# Designing a nanobody against a Bacteroidales exo-alpha-sialidase

A single aspartate supplies the only acidic side chain in a leucine-rich site on the target, an exo-alpha-sialidase from Bacteroidales (possibly just one domain of it). The binder is a nanobody. All structures and binding outcomes here are computed rather than measured.

Target sequence: MPTMVSSGRELICISQKDAHHLDYSTNDGRTWTPRYANSSYGTFLDLLYYGQELLAITSKGLYYSTNDGRTWTPRFTGTTYGDFLTLVNGGKELLAQTSKGLYYSTNEGRTWIKRP

Starting nanobody: QVQLQESGGGLVQPGGSLRLSCAASGFTFSIILMRWYRQAPGEEREFVAFILILADYTNYADSVKGRFTISRDNGKNTLYLQMNSLKPEDTAVYFCVARTEDRKQSWGQGTQVTVSS

Modelled complex:
Amino acid sequence: MPTMVSSGRELICISQKDAHHLDYSTNDGRTWTPRYANSSYGTFLDLLYYGQELLAITSKGLYYSTNDGRTWTPRFTGTTYGDFLTLVNGGKELLAQTSKGLYYSTNEGRTWIKRP
Amino acid sequence: QVQLQESGGGLVQPGGSLRLSCAASGFTFSIILMRWYRQAPGEEREFVAFILILADYTNYADSVKGRFTISRDNGKNTLYLQMNSLKPEDTAVYFCVARTEDRKQSWGQGTQVTVSS
Repeated sequence: MPTMVSSGRELICISQKDAHHLDYSTNDGRTWTPRYANSSYGTFLDLLYYGQELLAITSKGLYYSTNDGRTWTPRFTGTTYGDFLTLVNGGKELLAQTSKGLYYSTNEGRTWIKRP
Repeated sequence: QVQLQESGGGLVQPGGSLRLSCAASGFTFSIILMRWYRQAPGEEREFVAFILILADYTNYADSVKGRFTISRDNGKNTLYLQMNSLKPEDTAVYFCVARTEDRKQSWGQGTQVTVSS
């Protein structure tokens, strides 16, 4: 079960050995190299490239990276919207399925609005 | 761990149609998201369509909008991709991808679609 995303030239995945880590591949997943091997942000649960950022759901909240997962910054770490289950690119808006329903964001996940 | 089996690929003339299927099995947690991706030789994987199962919300890549339709059966264990008005640029291996409530993701093995005159 690898959760992975493409940056164009690389695949980036949540490590199968340790979900606190990310690995990357430059050969379509044939071999993997560590990209992130720190536990500061909990376990990675989902990844999505959106706009100029790589977004992650982690066990500690929603985080973003501007350098392909090498470093991470909090985007939203509260509990207002429930548990984030998956992120998808809805085109003009970012979508999240959460434990409380389907939400959208027009500001890269800083705030969310529940879809009816 | 969910297992995905795609079927329905093949050789078709431009302007023709195919219906891809993705059968899901072996899961303990409910599926919340299913997607189709495609990959031509030497190219990156390209998003085609997704369905958020709980919300029954669908979306498509611009390149296929109006020609492809994602759907699922009443049993909710089989995902379909109806592909109409096929073009040579639709030639690719098509992959089904599923994400479950425990936030795990699985890929199918892929099915080849070839559009050639």

Numbering is sequential along each chain. Mutations are always in the nanobody, and the parent sequence is the best design so far.

## Design 1

Problem: What does L54F/Y57T/E101K, spanning CDR2 and CDR3, do?

Solution: It is predicted to weaken binding greatly, and no reliable complex emerges. In the parent, L54 rests on target Q97, Y57 covers target L95 and L102, and E101 grazes target L85. Their effects cannot be separated here.

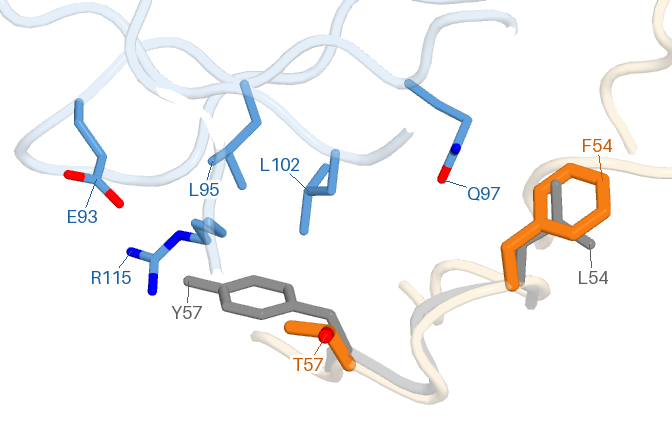
Y57T and L54F overlaid near target L95, Q97 and L102, with old side chains gray, new ones orange and target residues blue. Throughout, dashed lines are the polar contacts of just the one model drawn; a bond that most other predictions lack is treated as absent in the text.

## Design 2

Problem: How does L54F fare alone?

Solution: It scores far below the parent, without a dependable binding mode. A rigid phenyl ring may not fit where leucine meets target Q97. This mutation could by itself account for design 1.

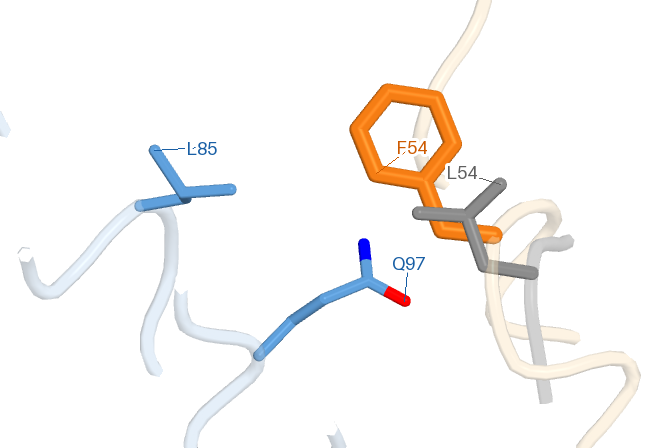
L54F beside target L85 and Q97.

## Design 3

Problem: What follows from R99Q in CDR3?

Solution: Predicted binding weakens sharply, and the nanobody's placement becomes uncertain. R99 forms a salt bridge with target D46 and hydrogen-bonds to target T86 and the backbone of L45 and L85. Neutral glutamine cannot supply that salt bridge.

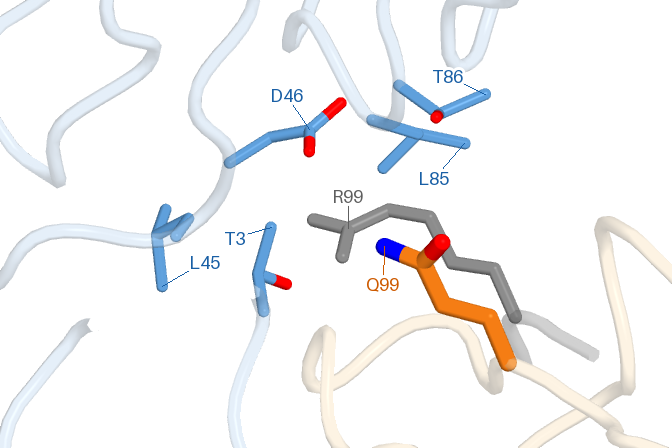
R99Q near target L45, D46, L85 and T86.

## Design 4

Problem: How does I32L/F50L/L52V, in CDR1 and CDR2, compare?

Solution: It falls far below the parent, with no trustworthy pose. I32 lies against target L85 and T86, while F50 and L52 meet target V88. The replacements are all hydrophobic, suggesting that size and shape also matter.

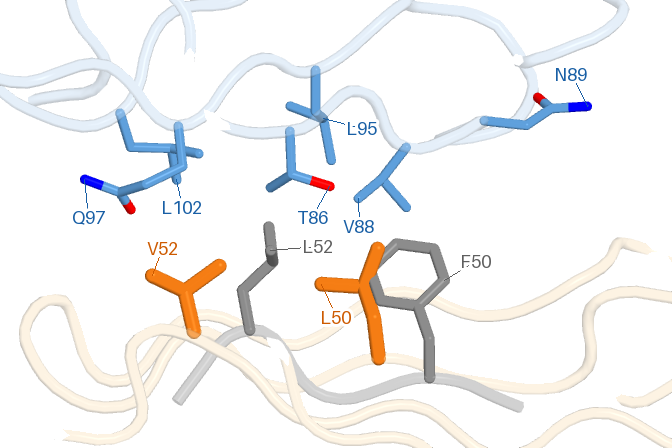
L52V and F50L around target V88.

## Design 5

Problem: What is the effect of I32F in CDR1?

Solution: A large loss of binding is predicted, with no settled complex. Phenylalanine is plausibly too bulky for isoleucine's place against target L85 and T86.

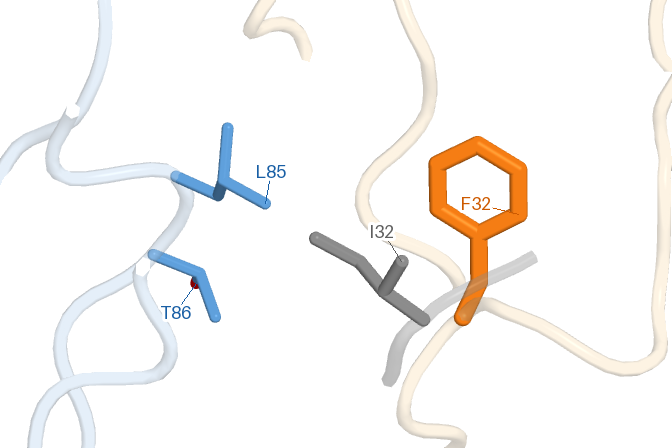
I32F overlaid beside target L85 and T86.

## Design 6

Problem: What does R99Y do?

Solution: It scores far below the parent and has no convincing pose. Tyrosine can donate a hydrogen bond but, like glutamine, offers target D46 no positive charge.

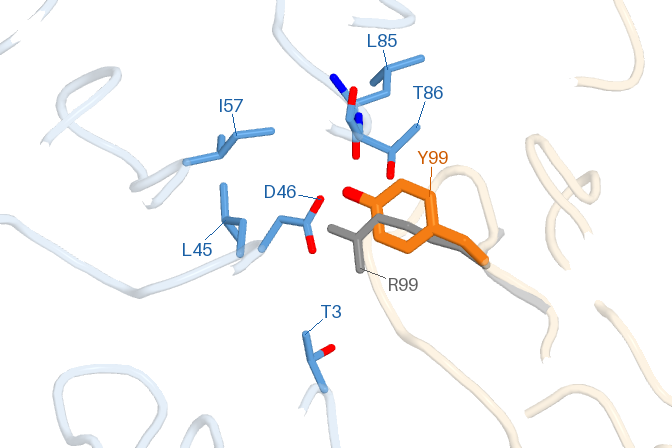
R99Y overlaid near target D46, L85 and T86.

## Design 7

Problem: How does L52Q/L54Q/R99H fare?

Solution: It is predicted to weaken binding severely, leaving the complex undefined. Polar amides replace the leucines that meet target V88 and Q97, and a shorter, mostly neutral histidine replaces target D46's partner. Any of these could contribute.

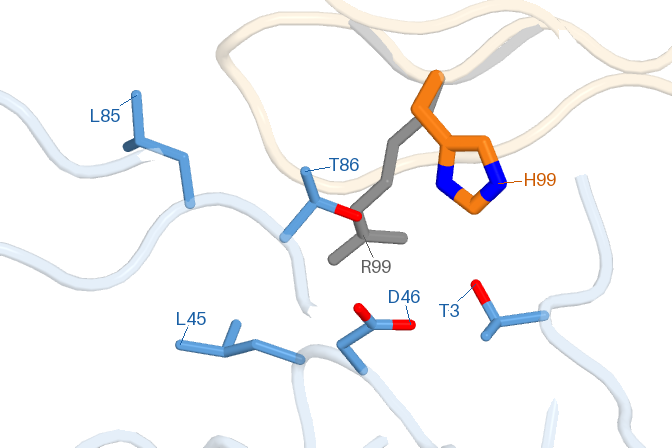
R99H overlaid near target L45, D46 and T86.

## Design 8

Problem: What comes of L33S/R103W/K104S, in CDR1 and CDR3?

Solution: The score drops far below the parent's, and no pose is reliable. Serine strips hydrophobic bulk from L33's contact with target T86 and V88. Tryptophan replaces an arginine lying across target L45 and L85, while K104 has no lasting contact to lose. No single cause is isolated.

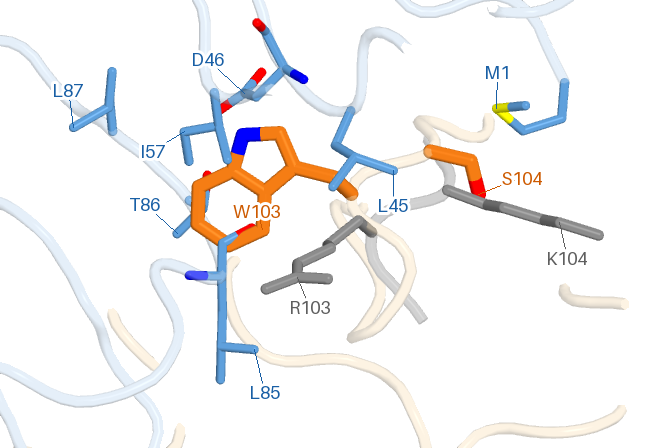
R103W and K104S overlaid near target M1, L45 and L85.

## Design 9

Problem: How does I32L/A55G/R99K compare?

Solution: Predicted binding is much weaker, with no credible placement. Leucine changes the branching next to target L85 and T86, glycine removes the methyl group touching target L102, and lysine retains the charge facing target D46.

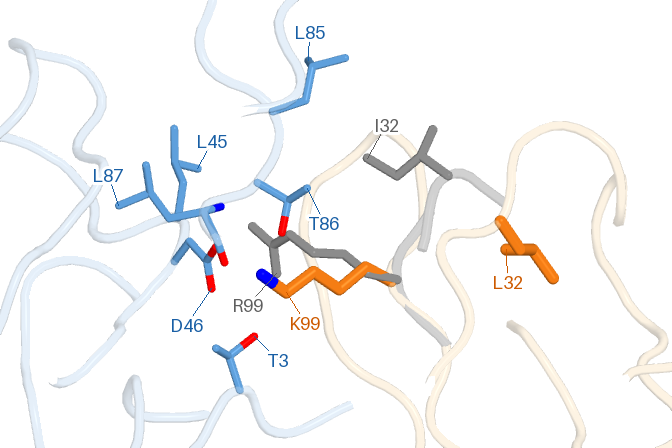
R99K and I32L overlaid near target D46, L85 and T86.

## Design 10

Problem: What does R99K do alone?

Solution: It is predicted to strengthen binding and becomes the parent sequence. K99 keeps the salt bridge to target D46 and the hydrogen bond to target T86, but gives up arginine's steady backbone bonds. The contacts do not explain the gain, although they suggest that charge matters more than those bonds. Design 9's loss thus appears to involve I32L, A55G or both.

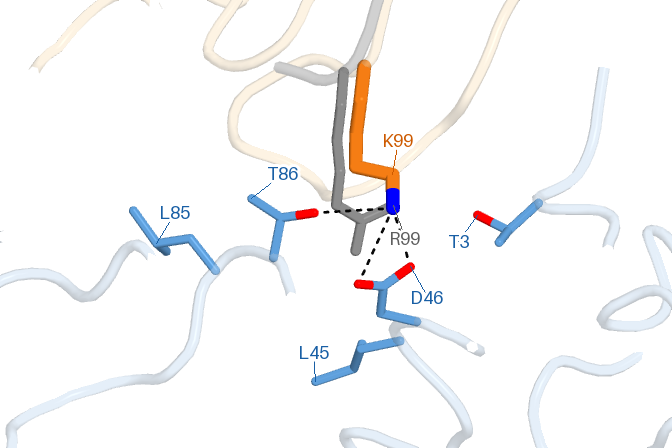
R99K beside target D46 and T86.

## Design 11

Problem: What is the effect of K104L in CDR3?

Solution: It scores below the R99K parent. Leucine gains contact with target M1 and P2, and R103 adds a hydrogen bond to the target L85 backbone, but nanobody W107 loses M1. Contacts with a possibly mobile chain end may be worth little.

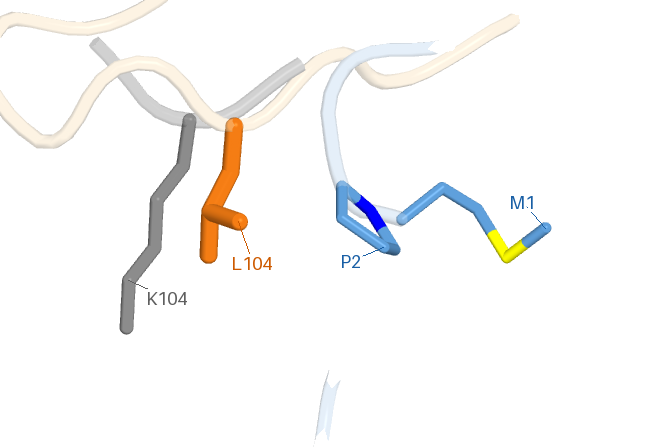
K104L beside target M1 and P2.

## Design 12

Problem: How does Q105F, also in CDR3, fare?

Solution: It is predicted to weaken binding substantially. Q105 only brushes target M1 through M4, whereas phenylalanine settles against T3. K99 gains a hydrogen bond to the target L85 backbone, but I32 loses target T86, so the ring may shift the nanobody unfavorably.

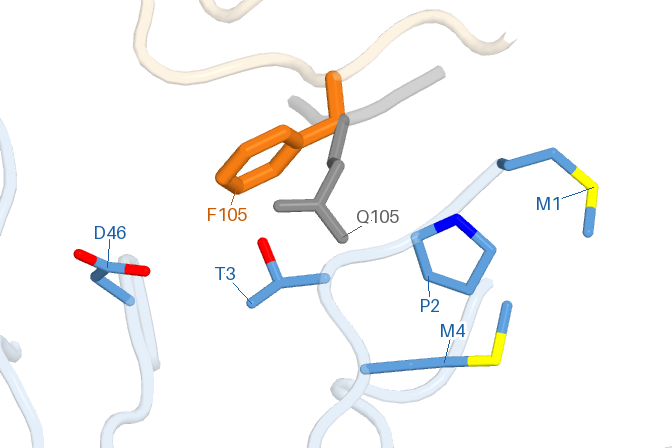
Q105F near target M1, P2, T3 and M4.

## Design 13

Problem: What happens with I32S?

Solution: It scores far below the parent, and the pose becomes unreliable. Small, polar serine probably cannot cover target L85 and T86. Together with I32F, this suggests a need for a medium-sized aliphatic side chain.

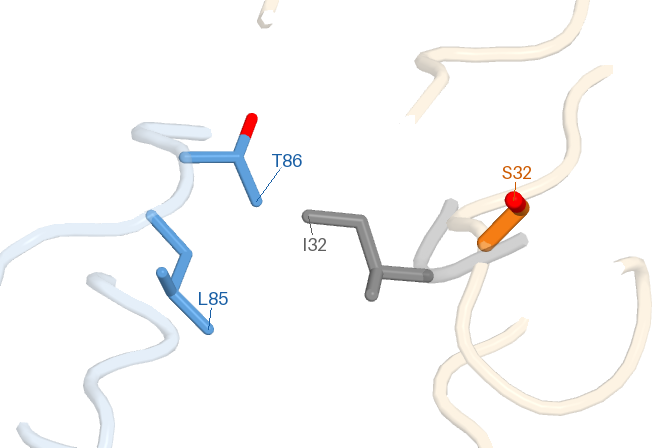
I32S overlaid beside target L85 and T86.

## Design 14

Problem: How does I32L/Y57V/K99R compare?

Solution: Modelled binding weakens. L32 keeps target L85 but loses T86, V57 only skims target L95, L102 and R115, and L54 leaves target Q97. Arginine's restored backbone bonds and new contacts with target M1 and N89 do not compensate. Reversing the favorable R99K may explain some of the decline.

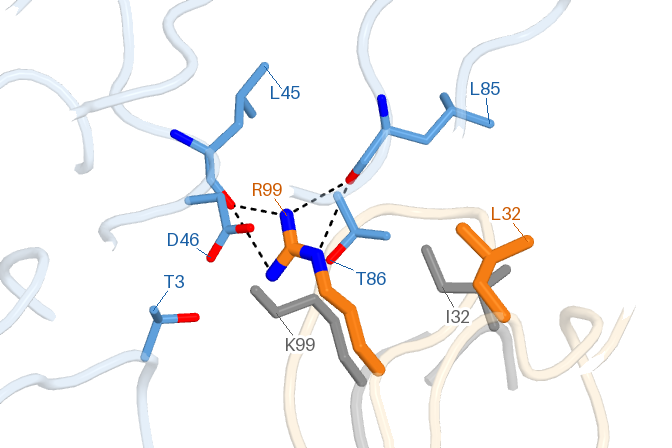
K99R and I32L near target D46, L85 and T86.

## Design 15

Problem: What does N59R in CDR2 do?

Solution: It scores about level with the parent, which is retained. Arginine preserves asparagine's hydrogen bond to the target G90 backbone and also rests against that glycine, with no clear benefit.

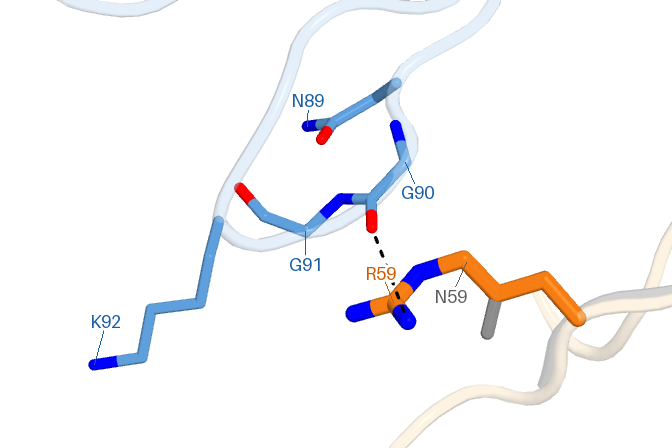
N59R near target N89, G90, G91 and K92.

## Design 16

Problem: What follows from F29S/E101K/R103Y, in CDR1 and CDR3?

Solution: It is predicted to strengthen binding and becomes the new parent sequence. K101 lies against target L85, which glutamate only grazed. Y103 keeps arginine's contacts with target L45 and L85 and its hydrogen bond to the F84 backbone, but loses a backbone bond with target T3. Position 29 has no persistent contact either way. Lysine's hydrocarbon stem and tyrosine's ring may suit the leucines, but no mutation can be credited individually.

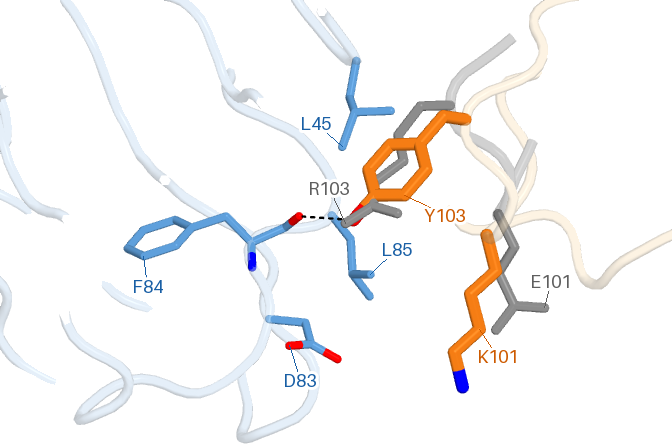
R103Y and E101K near target L45, F84 and L85.

## Design 17

Problem: How does Y57K in CDR2 fare?

Solution: It lands far below the new parent. Lysine keeps target L102 but loses L95, and a new hydrogen bond from framework E44 to target S6 does not make up for it. A broad ring probably covers these leucines better than a slender, charged chain.

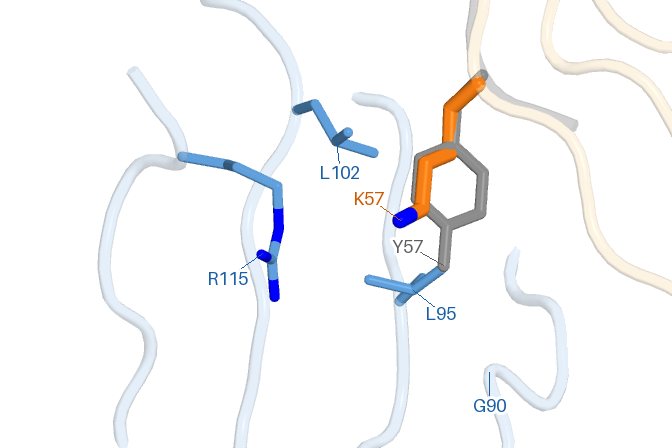
Y57K near target L95, L102 and R115.

## Design 18

Problem: What is the effect of S106V in CDR3?

Solution: Predicted binding is essentially unchanged, so the parent stays. Serine only brushes target M1 and valine makes no consistent contact, as expected at the interface's edge.

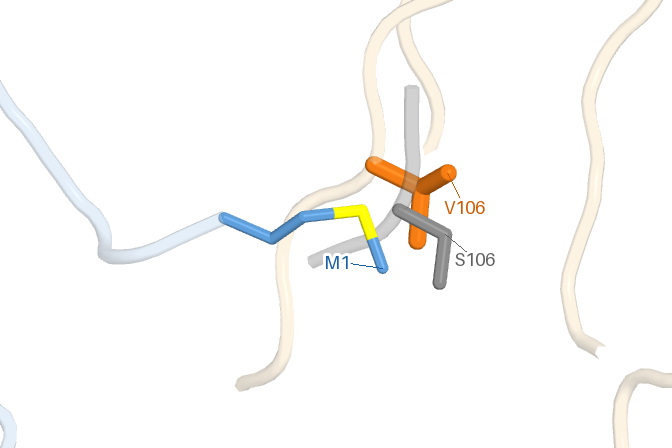
S106V near target M1.

## What this target wants from a binder

The best design overall is design 16, carrying F29S/R99K/E101K/R103Y. It scores far above the starting nanobody, and its predicted interface is moderately confident.

Final nanobody: QVQLQESGGGLVQPGGSLRLSCAASGFTSSIILMRWYRQAPGEEREFVAFILILADYTNYADSVKGRFTISRDNGKNTLYLQMNSLKPEDTAVYFCVAKTKDYKQSWGQGTQVTVSS

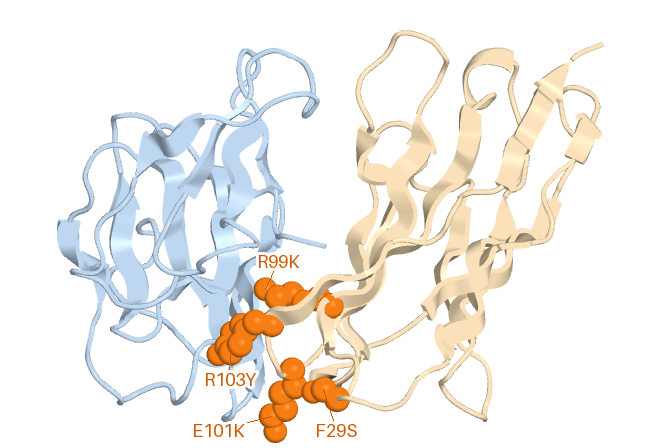
The final complex, with the target pale blue, the nanobody pale orange and side chains that differ from the start as orange spheres.

The predictions favor a positive charge at nanobody position 99, preferably lysine, to pair with target D46 and hydrogen-bond to T86. Nearby, they favor I32 against target L85 and T86. K101 on target L85 and Y103 across L45 and L85 are supported only jointly with F29S.

The rest of the modelled interface is largely hydrophobic. Nanobody L33, F50 and L52 surround target V88, and A55 touches L102, although these positions are tested only in combinations. Single mutations support keeping L54 against target Q97 and Y57 over L95 and L102. Position 59 bonds to the target G90 backbone with either asparagine or arginine.

The predictions disfavor neutral residues at 99, phenylalanine at 32 or 54, serine at 32, lysine at 57, and added hydrophobic bulk at 104 or 105 beside the target's N-terminus.